User: What is the target?

Advisor: It is an anti-sigma factor antagonist from Bacillota.

User: Here are the target and the starting 77-residue minibinder.

Target: MDIRSEKVGDVLVVRVSGELDLATAGEFRHRVDADLDRFGSRDVVIDFSELGFLDSSGLGALLGRYRRVAERGGRVAVSGCAPHVRRVLELSGVMRIIACHPSVREAVAAFGGDTSSASGGGVP

Starting binder: SNEEEEEEEEEEEEEEEEEIELLKEIIEILLEKMERQGVDPKEVERKKKKFIKVLKQRDVPALRELKKEMFKILDSQ

Where is the site?

Advisor: It spans the target's helical stretch from Ser56 to Glu71, plus Ser92, Gly93, Arg96 and Ile97, and faces the binder's first and third helices. Nothing here is measured; all structures and effects on binding are computed predictions.

User: What does Q77N do? The binder's Gln77 has no steady target contact.

Advisor: Predicted binding is essentially unchanged. Asn77 makes no lasting contact either, so Gln77 stays.

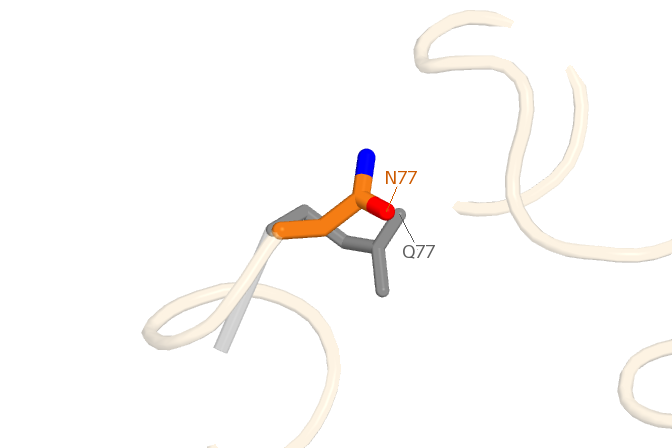
Q77N, with no target residue near enough to draw; close-ups show old side chains gray, new ones orange and target residues blue. Dashes in these pictures mark polar contacts in a single prediction; the text counts only contacts that most of the models share.

User: And L22I/E28K/E32Q? In the first helix, Leu22 rests on target Ser56 and Leu59, while both glutamates form salt bridges with target Arg67.

Advisor: This variant is a poorer predicted binder. Ile22 keeps the same partners, but both salt bridges disappear and Lys28 puts positive charge beside Arg67, a plausible cause.

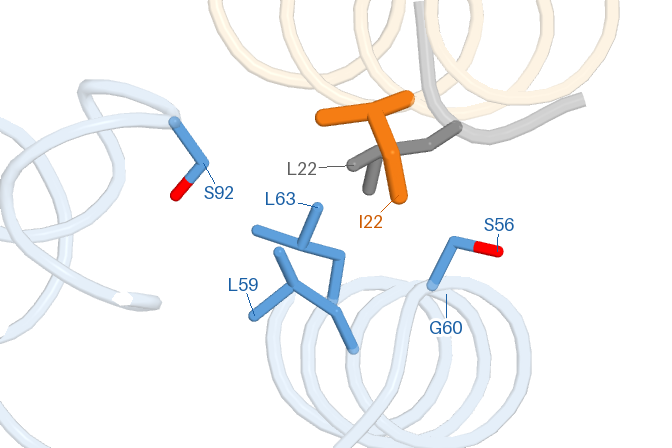
L22I near target Ser56, Leu59 and Leu63.

User: What about K67Y? Lys67, in the binder's third helix, hydrogen-bonds to the backbone of target Ser92.

Advisor: Predicted binding is far weaker. No reliable bound arrangement emerges; perhaps a rigid ring cannot replace lysine's flexible reach to that backbone.

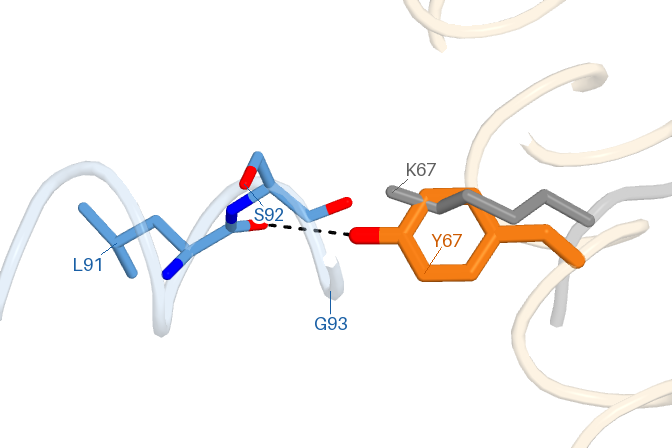
K67Y near target Leu91, Ser92 and Gly93.

User: How about E18A/A62G/K68E? Glu18 hydrogen-bonds to target Ser57 but sits near target Asp55; the other two have no steady contact.

Advisor: Together they are predicted to boost binding, and all are kept. Ala18 grazes Ser56 and Ser57, Gly62 stays uninvolved, and Glu68 brushes target Arg96. Relieving repulsion with Asp55 may help, though no substitution is isolated.

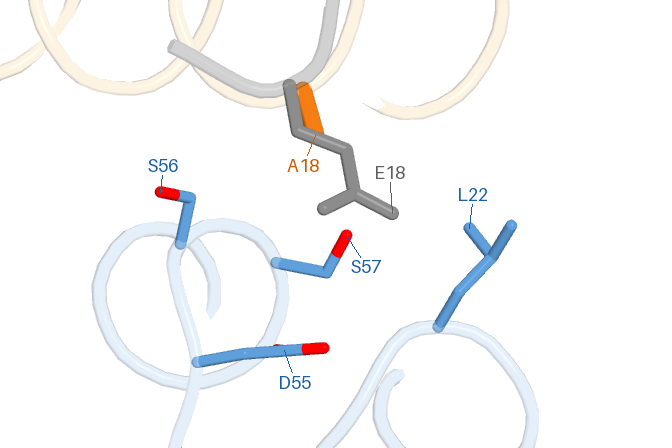
E18A near target Asp55, Ser56 and Ser57.

User: What happens with F71Q? The binder's Phe71 lies against target Gly93, Arg96 and Ile97.

Advisor: It is a much poorer predicted binder than the best design so far. Gln71 only skims Gly93 and Arg96 and loses Ile97, suggesting this patch needs a broad nonpolar surface.

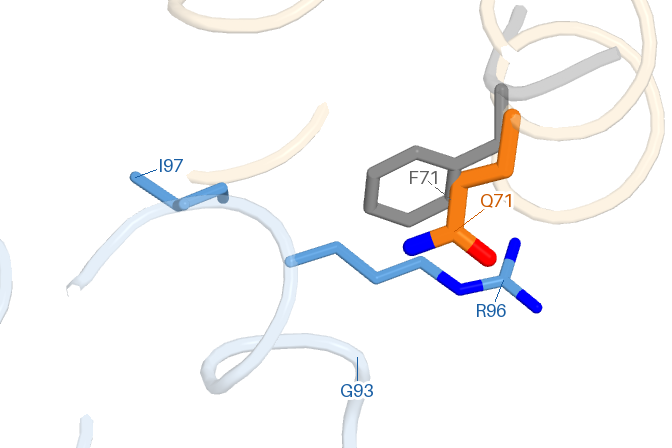
F71Q near target Gly93, Arg96 and Ile97.

User: And L22I/E28Y/Q37F? Leu22 contacts target Ser56 and Leu59, Glu28 pairs with target Arg67, and Gln37 grazes target Pro124.

Advisor: These are predicted to diminish binding sharply. Ile22 adds target Leu63, Tyr28 leans on Arg67 without a salt bridge, and Phe37 has no steady partner. The binder's Lys67 hydrogen bond and Asp75 salt bridge also vanish, so the third helix may sit less well.

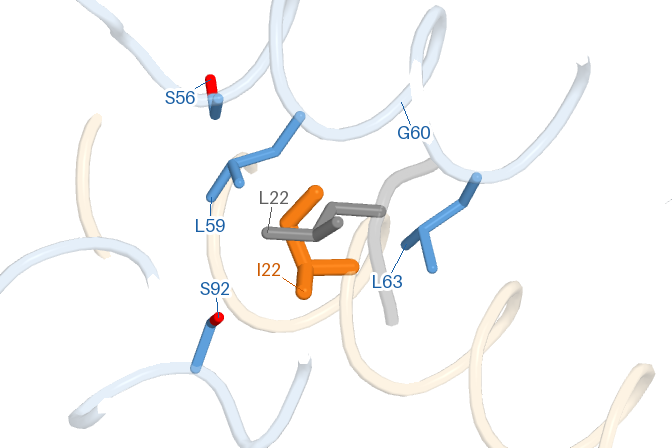
L22I near target Ser56, Leu59 and Leu63.

User: What about I26Y/E28Y/K67H? Ile26 touches target Leu63 and Ile97, Glu28 pairs with target Arg67, and Lys67 bonds to target Ser92.

Advisor: Predicted binding is much weaker. Tyr26 gains backbone hydrogen bonds to target Ser92 and Val94, but His67 hardly reaches Ser92, and the binder's positions 28 and 32 lose their salt bridges. The new contacts apparently cannot compensate.

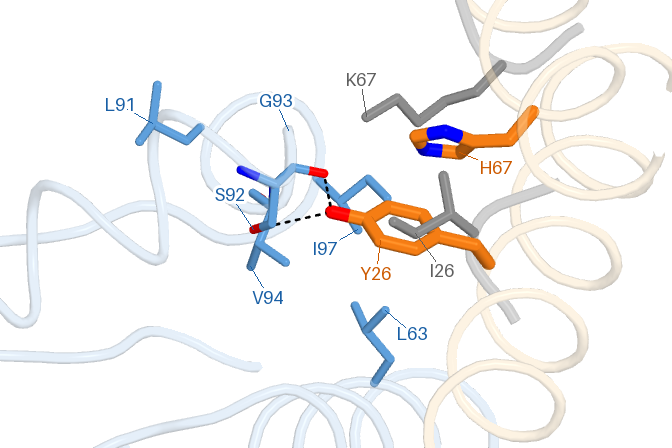
I26Y and K67H near target Leu63, Ser92, Val94 and Ile97.

User: And K67I, replacing the lysine that bonds to target Ser92?

Advisor: It is a poorer predicted binder. Ile67 holds no steady contact, and the binder's Phe71 loses target Gly93. As with tyrosine and histidine, the missing long, amine-tipped side chain probably matters.

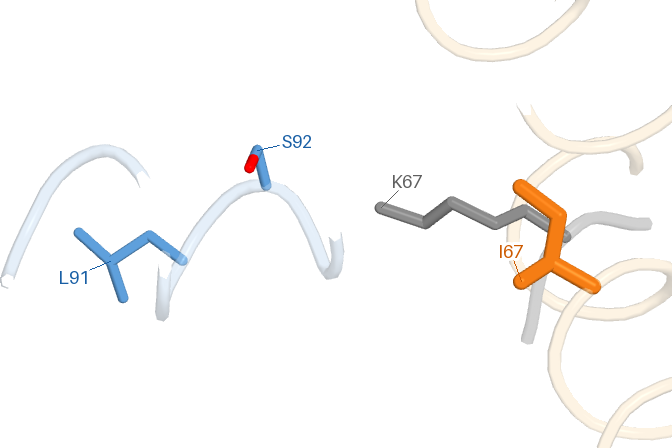
K67I near target Leu91 and Ser92.

User: What does L22M do to the contact with target Ser56 and Leu59?

Advisor: Predicted binding is stronger, and Met22 joins the best design so far. Its partners are unchanged, so contacts alone do not explain the gain; an unbranched side chain may fit more comfortably.

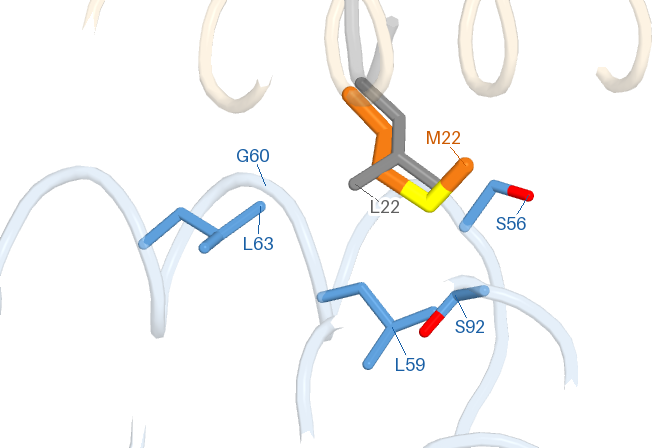
L22M near target Ser56, Leu59 and Leu63.

User: How about E19N/R36Q/F71R? Glu19 brushes target Ser56, Arg36 touches target Gly121, and Phe71 covers target Gly93, Arg96 and Ile97.

Advisor: The variant is a far poorer predicted binder, with no dependable placement on the target. Trading phenylalanine for positive charge near Arg96 is a likely cause, though the other substitutions may contribute.

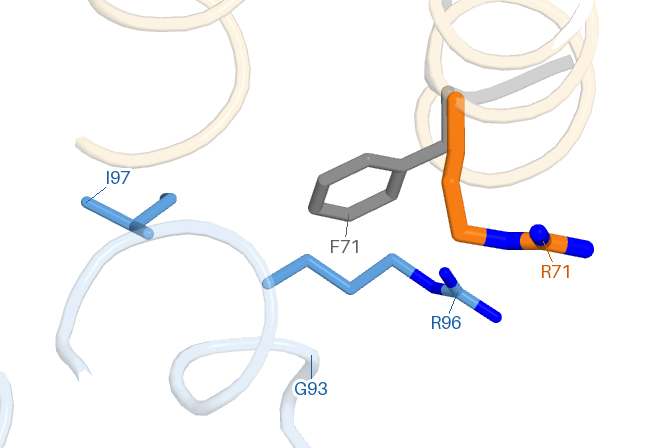
F71R near target Gly93, Arg96 and Ile97.

User: And M22F? Met22 sits against target Ser56 and Leu59.

Advisor: Predicted binding is about the same, so Met22 stays. Phe22 also reaches target Leu63, Ser92 and Val94. There seems to be room for a ring, but extra contacts bring no clear benefit.

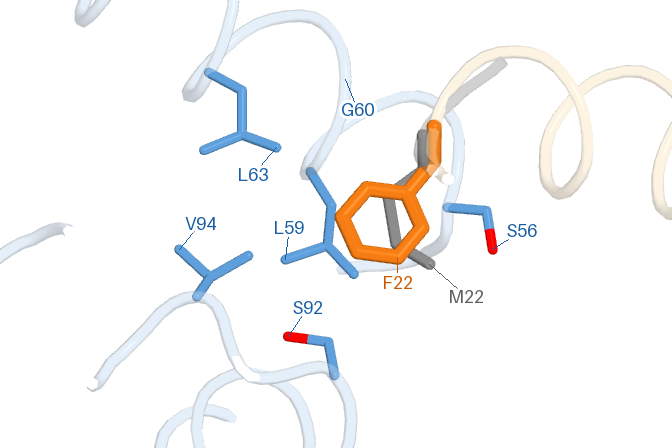
M22F near target Ser56, Leu59, Leu63, Ser92 and Val94.

User: What about E3L/E28L/E32M? Glu3 has no steady contact, while Glu28 and Glu32 both pair with target Arg67.

Advisor: This is a better predicted binder, and all three carry forward. Leu3 remains uninvolved, Leu28 lies along Arg67, and Met32 meets target Ala70 and Glu71. The binder's Arg36 now hydrogen-bonds to the Ala70 backbone, and its Glu68 pairs with target Arg96. These gains together seem to outweigh the lost salt bridges.

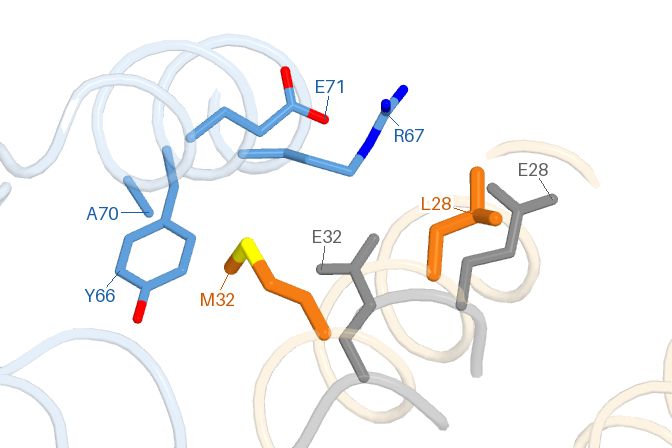
E32M and E28L near target Arg67, Ala70 and Glu71.

User: And E19A/I26M/I29L? Glu19 skims target Ser56. Both isoleucines contact target Leu63 and Ile97, with Ile29 also touching Tyr66 and Arg67.

Advisor: They are predicted to diminish binding greatly. Ala19 still skims Ser56 and Met26 adds target Gly93 and Val94, but Leu29 loses Leu63, and the binder's Lys33 stops bonding to Tyr66. Side-chain shape may matter here as much as hydrophobicity.

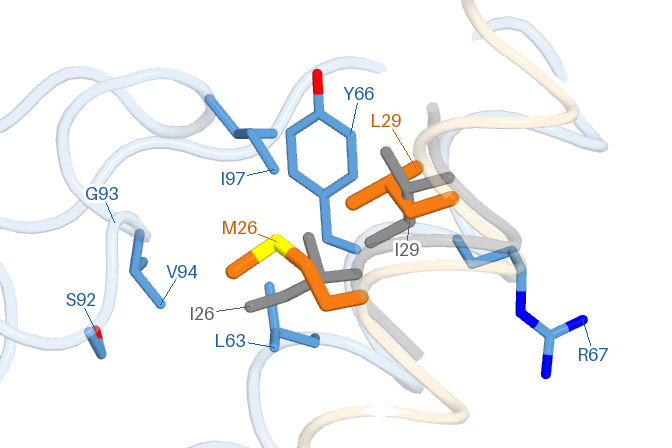
I29L and I26M near target Leu63, Tyr66, Arg67 and Ile97.

User: What happens with A18F/R36Q/D75N? Ala18 now nestles against target Ser56 and Ser57, Arg36 bonds to target Ala70, and Asp75 pairs with target Arg96.

Advisor: Predicted binding is far weaker. Phe18 contacts the target's Leu22 instead of the serines, while Gln36 and Asn75 have no steady partners. Any of these losses could be responsible.

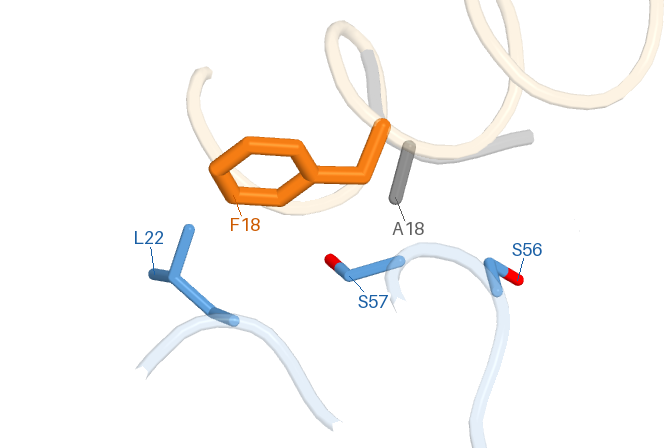
A18F near target Leu22, Ser56 and Ser57.

User: How about E19W/L28R/R36K? Glu19 grazes target Ser56, Leu28 rests on target Arg67, and Arg36 bonds to target Ala70.

Advisor: It is a poorer predicted binder. Lys36 preserves the bond, but Arg28 brings like charge to Arg67. Trp19 contacts target Ser56 and Ser92, while the binder's Met22 and Lys67 respectively lose those partners. Repulsion and crowding may both contribute.

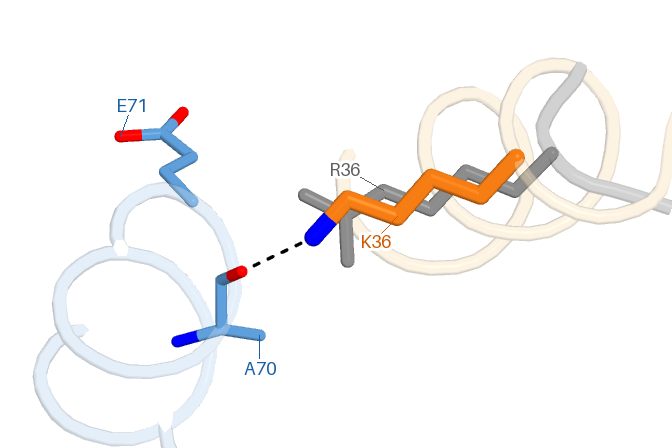
R36K near target Ala70 and Glu71.

User: And E10I/E25Q/K33I? Glu10 has no steady contact, Glu25 touches target Leu63 and pairs with Arg67, and Lys33 hydrogen-bonds to target Tyr66.

Advisor: These are predicted to diminish binding markedly. Neither new isoleucine engages the target, Gln25 trades the salt bridge for a hydrogen bond, and the binder's Ile26 loses target Ile97. Weakened polar anchoring is a plausible explanation.

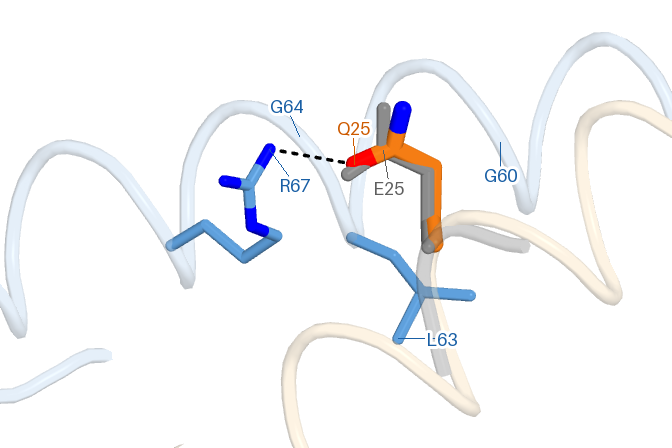
E25Q near target Gly60, Leu63 and Arg67.

User: Which design is best overall?

Advisor: The one carrying E3L/E18A/L22M/E28L/E32M/A62G/K68E. It is a far better predicted binder than the start, with a confidently modelled interface.

Final binder: SNLEEEEEEEEEEEEEEAEIEMLKEIILILLMKMERQGVDPKEVERKKKKFIKVLKQRDVPGLRELKEEMFKILDSQ

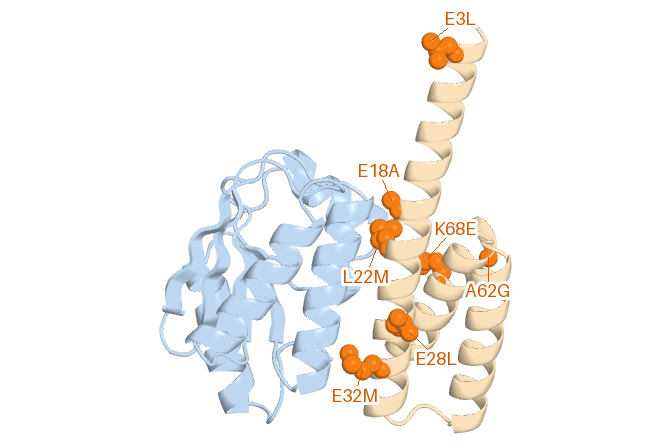
The final complex, with the target pale blue, the binder pale orange and side chains differing from the start as orange spheres.

User: What does this target want from a binder?

Advisor: The predictions favor a nonpolar core: Met22 or Phe22 over target Ser56 and Leu59, Ile26 and Ile29 over Leu63 and Ile97, and Phe71 against Arg96 and Ile97. They also favor small Ala18 by the target's Ser56 and Ser57, Leu28 along Arg67, and Met32 by Ala70.

Around this core, the binder's Lys67 and Arg36 bond to target backbone, Lys33 to Tyr66, Glu25 to Arg67, and Glu68 and Asp75 to Arg96.

Single substitutions give the firmest guidance: keep Lys67 and Phe71, and prefer methionine to leucine at 22. More tentatively, avoid negative charge near target Asp55, positive charge facing Arg67 or Arg96, and reshaping the binder's central isoleucines.